The starting design is a 93-residue minibinder set against a MarR-family DNA-binding transcriptional regulator from Rhodobacterales.

Target: MSPKDFDLTQFLPYRLAVLSERVSKALSTVYTDPYDLTVSDWRVLVHTANEGAVSVREIHRTVNLEKPRVSRSVSRLVALGHLEKVTDRADKRLVKISLTAQGRAILDDILPKALAFEDSLTSVVSKEELAQVLAIAERLHARLDEMRADPDQRPMA

Starting design: GRIEEAVEEFLEGIRENPEDLVWDMPDYHWVLKQRGFSEEEIREVFYKIYMRIPLSLAENAYREFKEFVKEGPEEVYIINVEVLEKVLKERLQ

Here is the predicted structure of the unmutated complex.
Amino acid sequence: MSPKDFDLTQFLPYRLAVLSERVSKALSTVYTDPYDLTVSDWRVLVHTANEGAVSVREIHRTVNLEKPRVSRSVSRLVALGHLEKVTDRADKRLVKISLTAQGRAILDDILPKALAFEDSLTSVVSKEELAQVLAIAERLHARLDEMRADPDQRPMA
Amino acid sequence: GRIEEAVEEFLEGIRENPEDLVWDMPDYHWVLKQRGFSEEEIREVFYKIYMRIPLSLAENAYREFKEFVKEGPEEVYIINVEVLEKVLKERLQ
Repeated sequence: MSPKDFDLTQFLPYRLAVLSERVSKALSTVYTDPYDLTVSDWRVLVHTANEGAVSVREIHRTVNLEKPRVSRSVSRLVALGHLEKVTDRADKRLVKISLTAQGRAILDDILPKALAFEDSLTSVVSKEELAQVLAIAERLHARLDEMRADPDQRPMA
Repeated sequence: GRIEEAVEEFLEGIRENPEDLVWDMPDYHWVLKQRGFSEEEIREVFYKIYMRIPLSLAENAYREFKEFVKEGPEEVYIINVEVLEKVLKERLQ
């Protein structure tokens, strides 16, 4: 195959990246427009609500975001009054982060809108088709894990 | 004194999890403020920490904190950049 025969728009990794970016951008209006939150802020806020009092390290390990973005989002959310910091009872060198009442109220406003966006987006497919897409995604996740564990199958760079 | 005690306490944490340094230094800043340290005292603690950790770790922290400042200048990021600039000039002589 020559480079002239390669069609980027039909290349699955590119297509997945474009769809993901478009979905994320469209969804973001439910939290960016009303609350001036970034996608990183949104993910940190939701994760903190799900887990209770957590450290920034714990957020980083469970949220697929780079360390600087998580730290910056926590600082921003604290400044906005959506999160609060307290000294970790178990290790006084460290900080725990938890959701404030204001942060909970904002999340309670955003979540129904995020779910409505999801319903609207997926209205063009059946429940069975959606389940198949999610199952395929899980298989691809598992395959990527296998490739990472096997140096002969890892992608370049 | 209390500065050296803080330095030793935080260095222990850094040695346990050196990959988390850029996460931990903002926590240390906040903790020191809660303990009543002045900004000058916090800068001295940070200077001593960065002088005592591996050079490669300090160099990486400098690059990462510079990126944080570009994304959004916050006091804690700026302090780390400023201290690291001084430290790296001295260590790279």

The binder's helix 2 runs from the target's helices around R57 and K67 to its strands at K85 and V95. Helix 1 meets the target's K92–L94 loop, while helices 4 and 5 and the loop between them face target P68, R72 and S75. Every structure and outcome here is computed, not measured. Each variant makes one substitution in the running best, initially the starting design.

## E74L

Binder E74, in a loop, hydrogen-bonds to target S75. Is E74L predicted to help or hurt?

Neither, so the starting design stays. Leucine packs against target S71 and R72, and binder V31 picks up target R93. The new packing may offset the lost hydrogen bond.

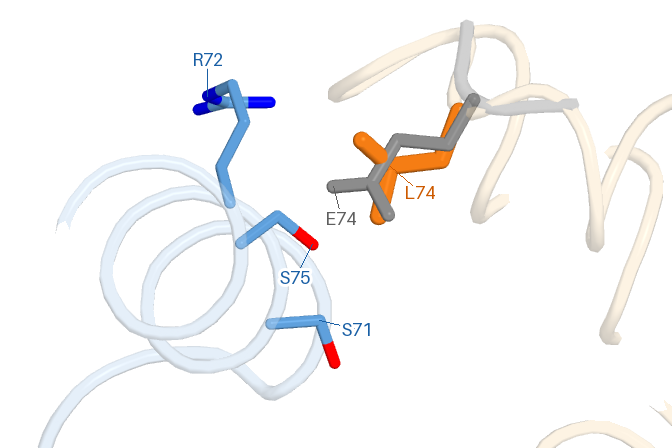
E74L near target S71, R72 and S75, with the old side chain gray, the new one orange and target residues blue. Dashes in these pictures mark polar contacts in a single prediction; the discussion ignores those that don't recur across predictions.

## G13D

Binder G13, in helix 1, just grazes target R93. Is G13D expected to enhance or reduce affinity?

It is expected to reduce it. The aspartate forms a salt bridge with target R57 and packs on R93, and binder D27 pairs with target K85. However, binder E9 and E16 lose their bonds to R93, and D27 its hydrogen bond to the target's V95 backbone. A side chain here probably disturbs how the target loop sits.

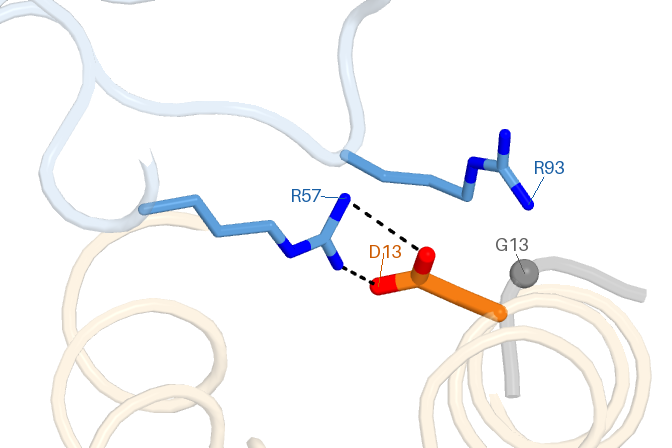
G13D with target R57 and R93.

## F10V

Binder F10, in helix 1, packs against target R93. What consequence does F10V have for predicted binding?

Binding becomes weaker in the model. Valine makes no lasting target contact, although binder D24 now touches target L94. Aromatic rings pack well against arginine, and valine is probably too short to stand in.

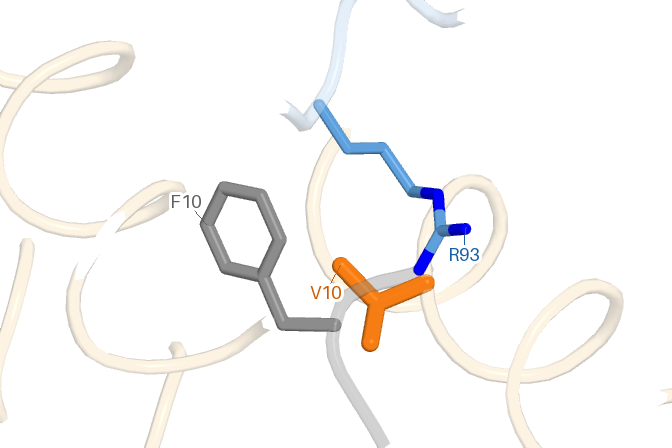
F10V beside target R93.

## D24Y

Binder D24, in helix 2, forms a salt bridge with target R57. How should the D24Y variant bind compared with the running best?

It is predicted to bind far more weakly. Tyrosine packs on target L94 but gives up the salt bridge. Binder E16 also loses target R93, and binder D27 its bond to the V95 backbone. The ring likely both removes a useful charge and unsettles its neighbours.

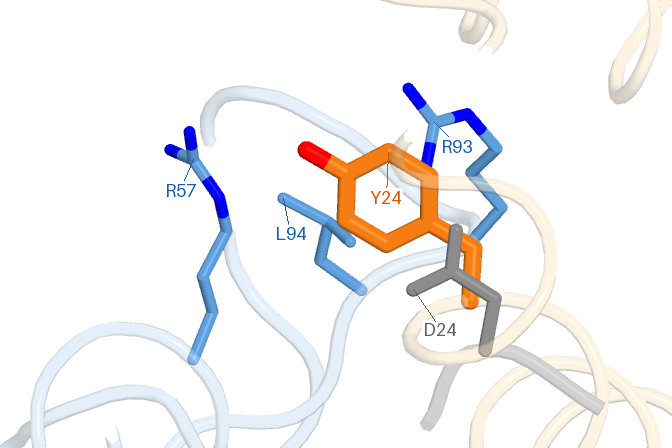
D24Y among target R57, R93 and L94.

## R35Y

Binder R35, in helix 2, hydrogen-bonds to the backbone of target K92. Does R35Y help or hurt in the prediction?

Neither. Tyrosine only brushes K92, while binder F68 gains packing on target S71 and binder E71 a salt bridge with target R69. The backbone bond appears dispensable, or these gains make up for it.

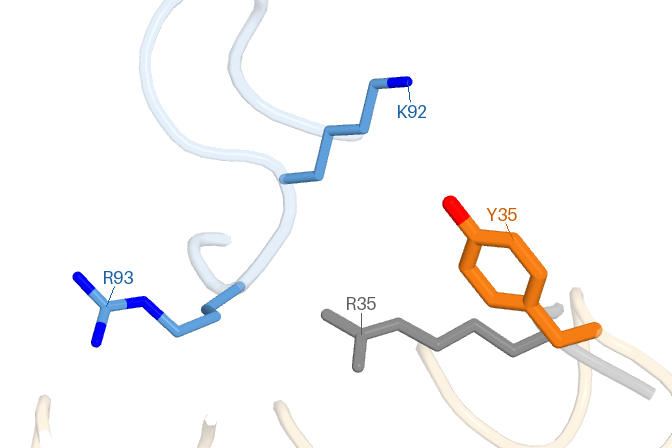
R35Y next to target K92 and R93.

## D27Y

Binder D27, in helix 2, packs on target V95 and hydrogen-bonds to its backbone. Is D27Y expected to raise or lower affinity?

It is expected to lower it sharply, and no reliable binding pose emerges. A small carboxylate can accept a hydrogen bond from a strand's edge at close range, where a bulky ring probably cannot fit.

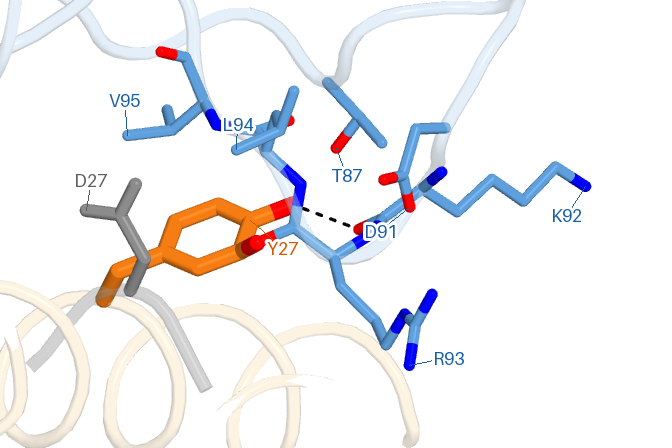
D27Y by target T87 and D91 through V95.

## F68E

Binder F68, in helix 4, rests against target P68. What does F68E do to modelled binding?

Modelled binding is about unchanged. Glutamate packs on P68 too, suggesting that this contact does not require an aromatic ring.

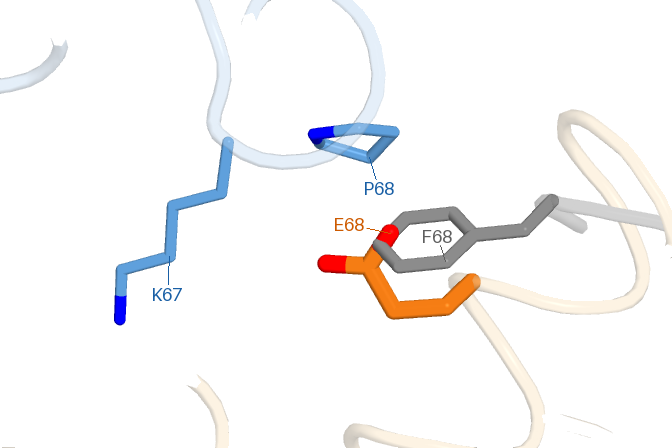
F68E with target K67 and P68.

## R35D

The running best still has R35 bonded to the target's K92 backbone. How does the R35D variant compare in predicted binding?

It is predicted to bind much more weakly, without a dependable pose. Since tyrosine is tolerated, losing the arginine cannot be the whole explanation. Aspartate's negative charge may sit badly near backbone carbonyls, or its poor fit to helices may matter.

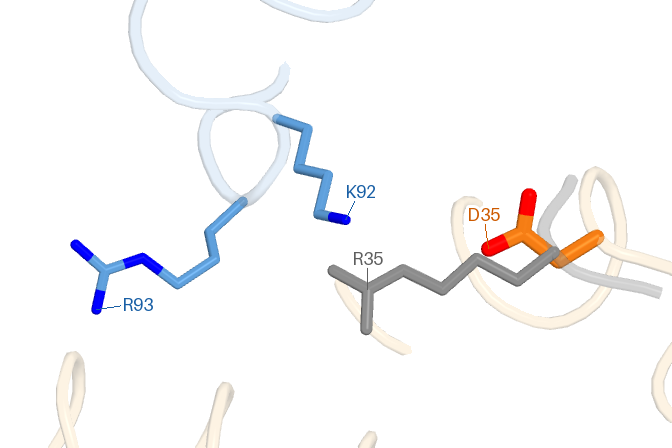
R35D near target K92 and R93.

## E74Y

Binder E74 retains its hydrogen bond to target S75. Would E74Y help or hurt, by prediction?

It hurts badly, and the complex cannot be modelled with confidence. Leucine also gives up that bond, without a penalty, so tyrosine's size or rigidity is the likelier problem.

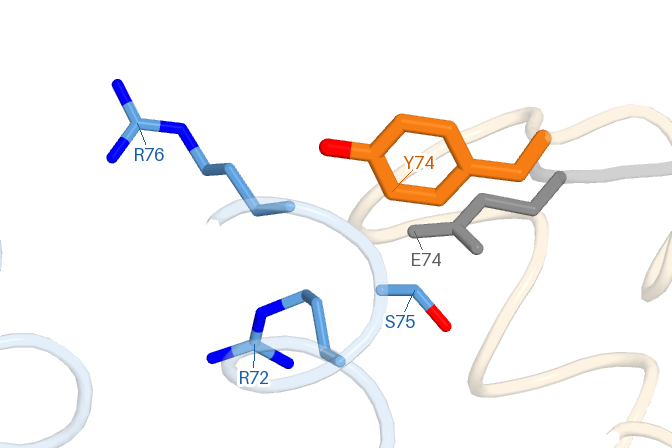
E74Y facing target R72, S75 and R76.

## D27I

Binder D27 meets target V95 through both packing and a backbone hydrogen bond. Is D27I expected to be affinity-enhancing or affinity-reducing?

It is expected to be strongly reducing, again with no trustworthy pose. Isoleucine might suit a valine neighbour, but it cannot accept the hydrogen bond. Together with D27Y, this suggests a need for a short, polar side chain.

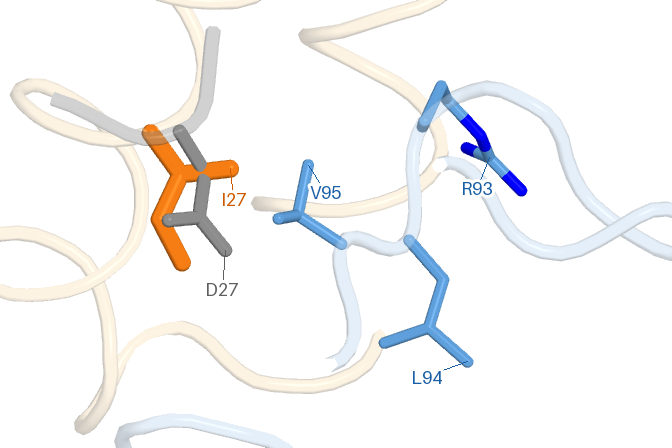
D27I beside target R93, L94 and V95.

## W30V

Binder W30, in helix 2, lies across target K85, V86, T87 and V95. What consequence does W30V have for computed binding?

Essentially none. Valine keeps only V95, but binder V31 reaches target R93, binder Q34 hydrogen-bonds to target T87, and binder F68 touches target S71. These gains may compensate for the smaller footprint.

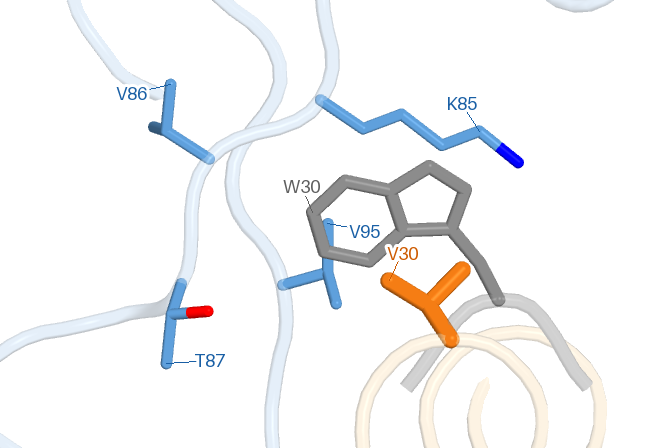
W30V against target K85, V86, T87 and V95.

## W30F

Binder W30 still covers the target strands at K85, V86, T87 and V95. How should the W30F variant bind relative to the running best?

It is predicted to bind more tightly and becomes the running best. Phenylalanine packs on K85 and V95, while binder V31, F68 and E71 gain target R93, S71 and R69, respectively. The smaller ring may let the binder settle closer while keeping a K85 contact that valine lacks.

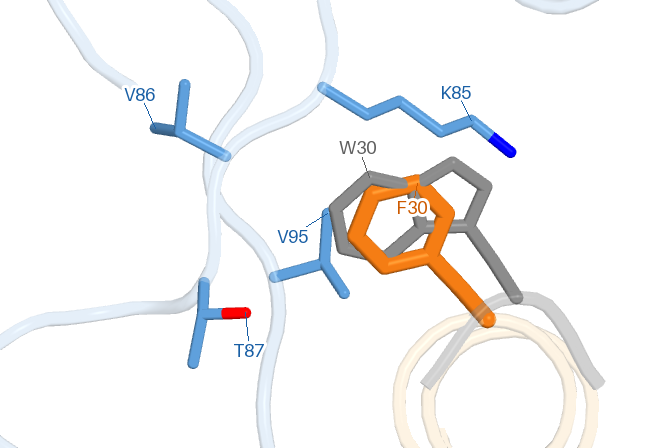
W30F over target K85, V86, T87 and V95.

## G13Q

In the running best, now carrying F30, binder G13 scarcely touches target R93. Is G13Q predicted to help or hurt?

It hurts. Glutamine packs on R93, and binder W23 and Y77 add contacts around target S71. Yet binder Y28 loses R93, and binder D27 loses both target L94 and the V95 backbone bond. A neutral side chain fares poorly just as aspartate does, which points to crowding more than charge.

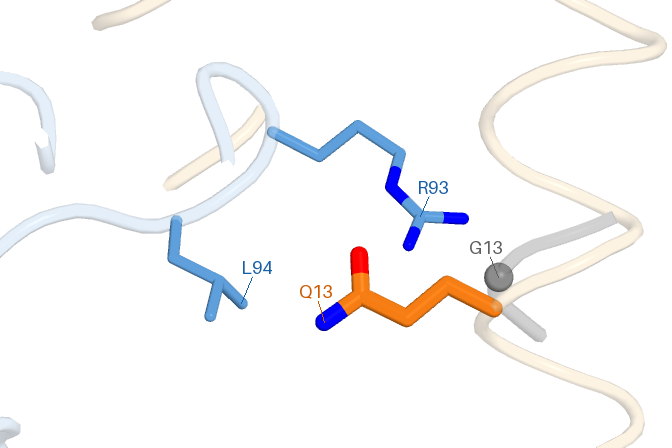
G13Q near target R93 and L94.

## E64A

Binder E64, in helix 4, forms a salt bridge with target K67 in the running best. Is E64A expected to enhance or reduce affinity?

It is expected to reduce it greatly. Alanine has no steady contact with the target, and packing by binder F68 on target S71 and binder E74 on target S75 disappears. The salt bridge likely anchors this side of the interface.

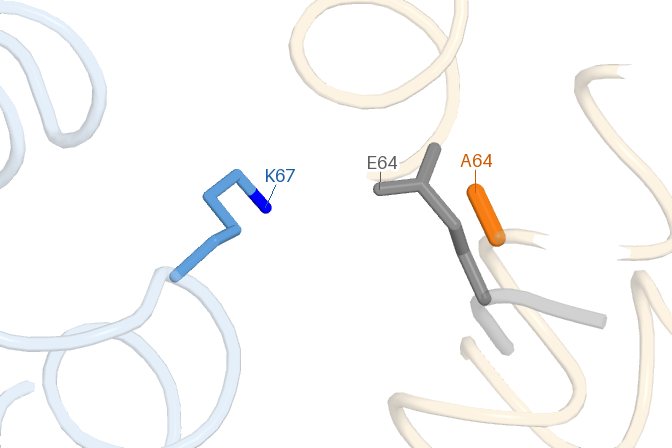
E64A opposite target K67.

## F30L

Binder F30 packs on target K85 and V95. What effect does F30L have on predicted binding?

Predicted binding becomes weaker. Leucine touches the same residues, so the contacts alone do not explain the drop. Phenylalanine's flat ring may simply fit this surface better.

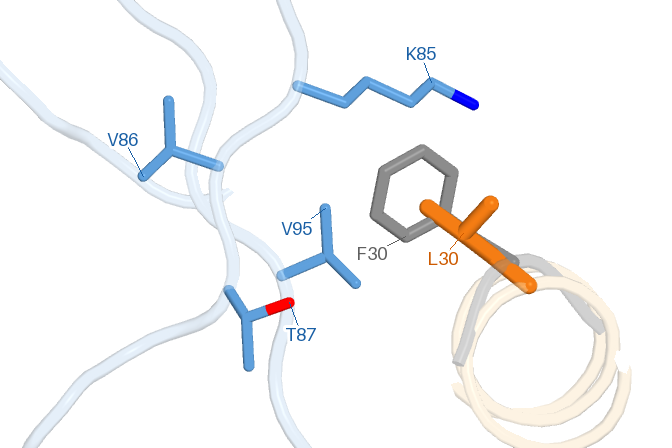
F30L with target K85, V86, T87 and V95.

## W23Y

Binder W23, in helix 2, nestles among target V56, R57, H60 and K67. How does modelled binding of W23Y compare with the running best?

It is weaker in the model. Tyrosine keeps those contacts and adds a hydrogen bond to H60, but binder Y77 loses its hydrogen bond to target S71. Tryptophan's broader ring probably fills the site better, which may count for more than the added bond.

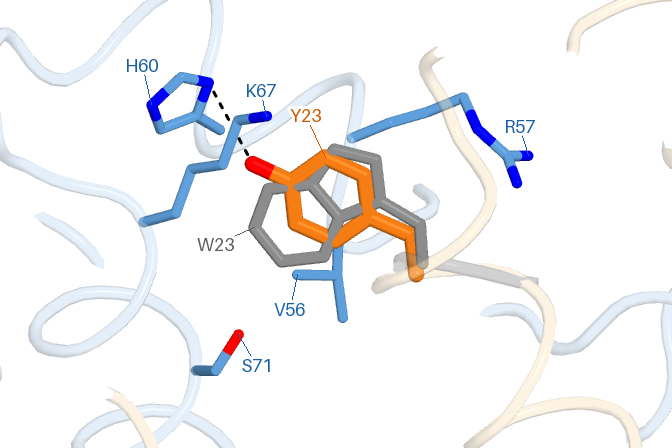
W23Y amid target V56, R57, H60, K67 and S71.

## E64Q

Binder E64 remains paired with target K67. Does E64Q help or hurt in the model?

It hurts severely. Glutamine holds no stable target contact. Binder E74 gains packing on target R72, but binder D24 loses its R57 salt bridge, and binder F68 and E71 lose target S71 and R69. Glutamine keeps nearly the same shape as glutamate, so the negative charge appears to be what matters.

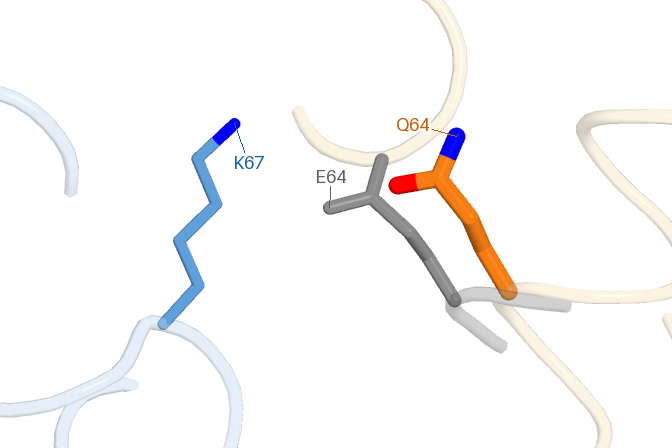
E64Q across from target K67.

## P26Q

Binder P26, in helix 2, has no consistent contact with the target. Is P26Q expected to raise or lower affinity?

It is expected to raise it, and the variant becomes the running best. Glutamine hydrogen-bonds to target S71. Binder E19 gains a backbone hydrogen bond with target K67, binder W23 reaches S71 and binder D24 reaches L94, although binder V31 leaves R93. The new bond likely contributes, and removing a proline may also relax the helix.

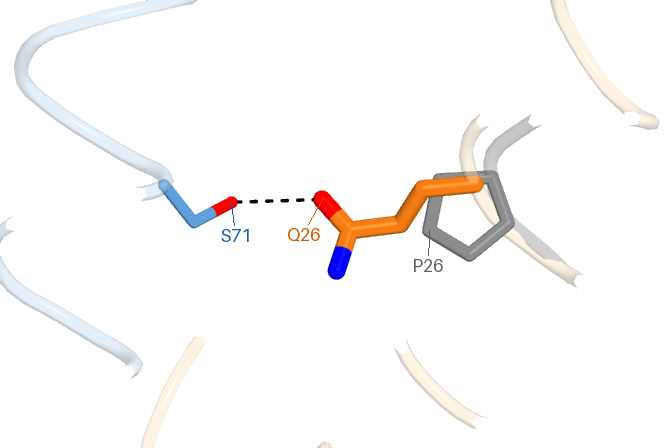
P26Q beside target S71.

## What the target wants

The best design overall carries W30F and P26Q. It is predicted to bind far better than the starting design, with a confidently modelled interface.

Final design: GRIEEAVEEFLEGIRENPEDLVWDMQDYHFVLKQRGFSEEEIREVFYKIYMRIPLSLAENAYREFKEFVKEGPEEVYIINVEVLEKVLKERLQ

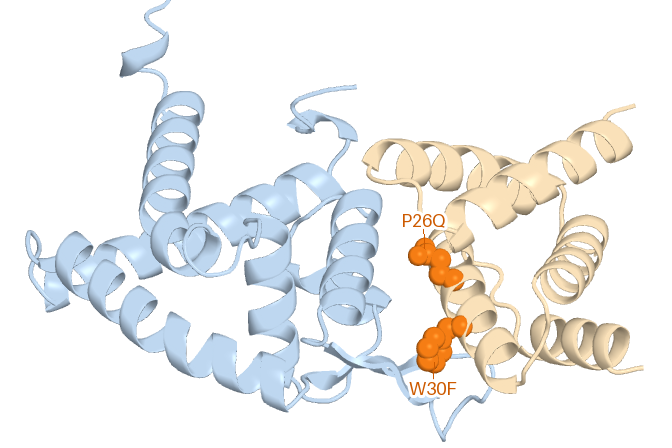
The final complex, with the target pale blue, the binder pale orange and the substituted side chains as orange spheres.

The predictions favor acidic binder residues at specific points on this positively charged surface: D24 opposite target R57, E64 opposite K67, and D27 at the V95 backbone. They favor aromatic packing from binder F10 on target R93, W23 among V56, R57, H60 and K67, and F30 on K85 and V95. Binder position 26 does better with glutamine, which reaches target S71, and position 13 does best left as glycine.

Other binder positions allow some freedom, with tyrosine tolerated at 35, glutamate at 68 and leucine at 74. The predictions argue against neutralizing E64, putting bulky or hydrophobic residues at 24 or 27, shrinking F10 or W23, and placing aspartate at 35 or tyrosine at 74. A new salt bridge or hydrogen bond can still come with weaker predicted binding when established contacts are lost.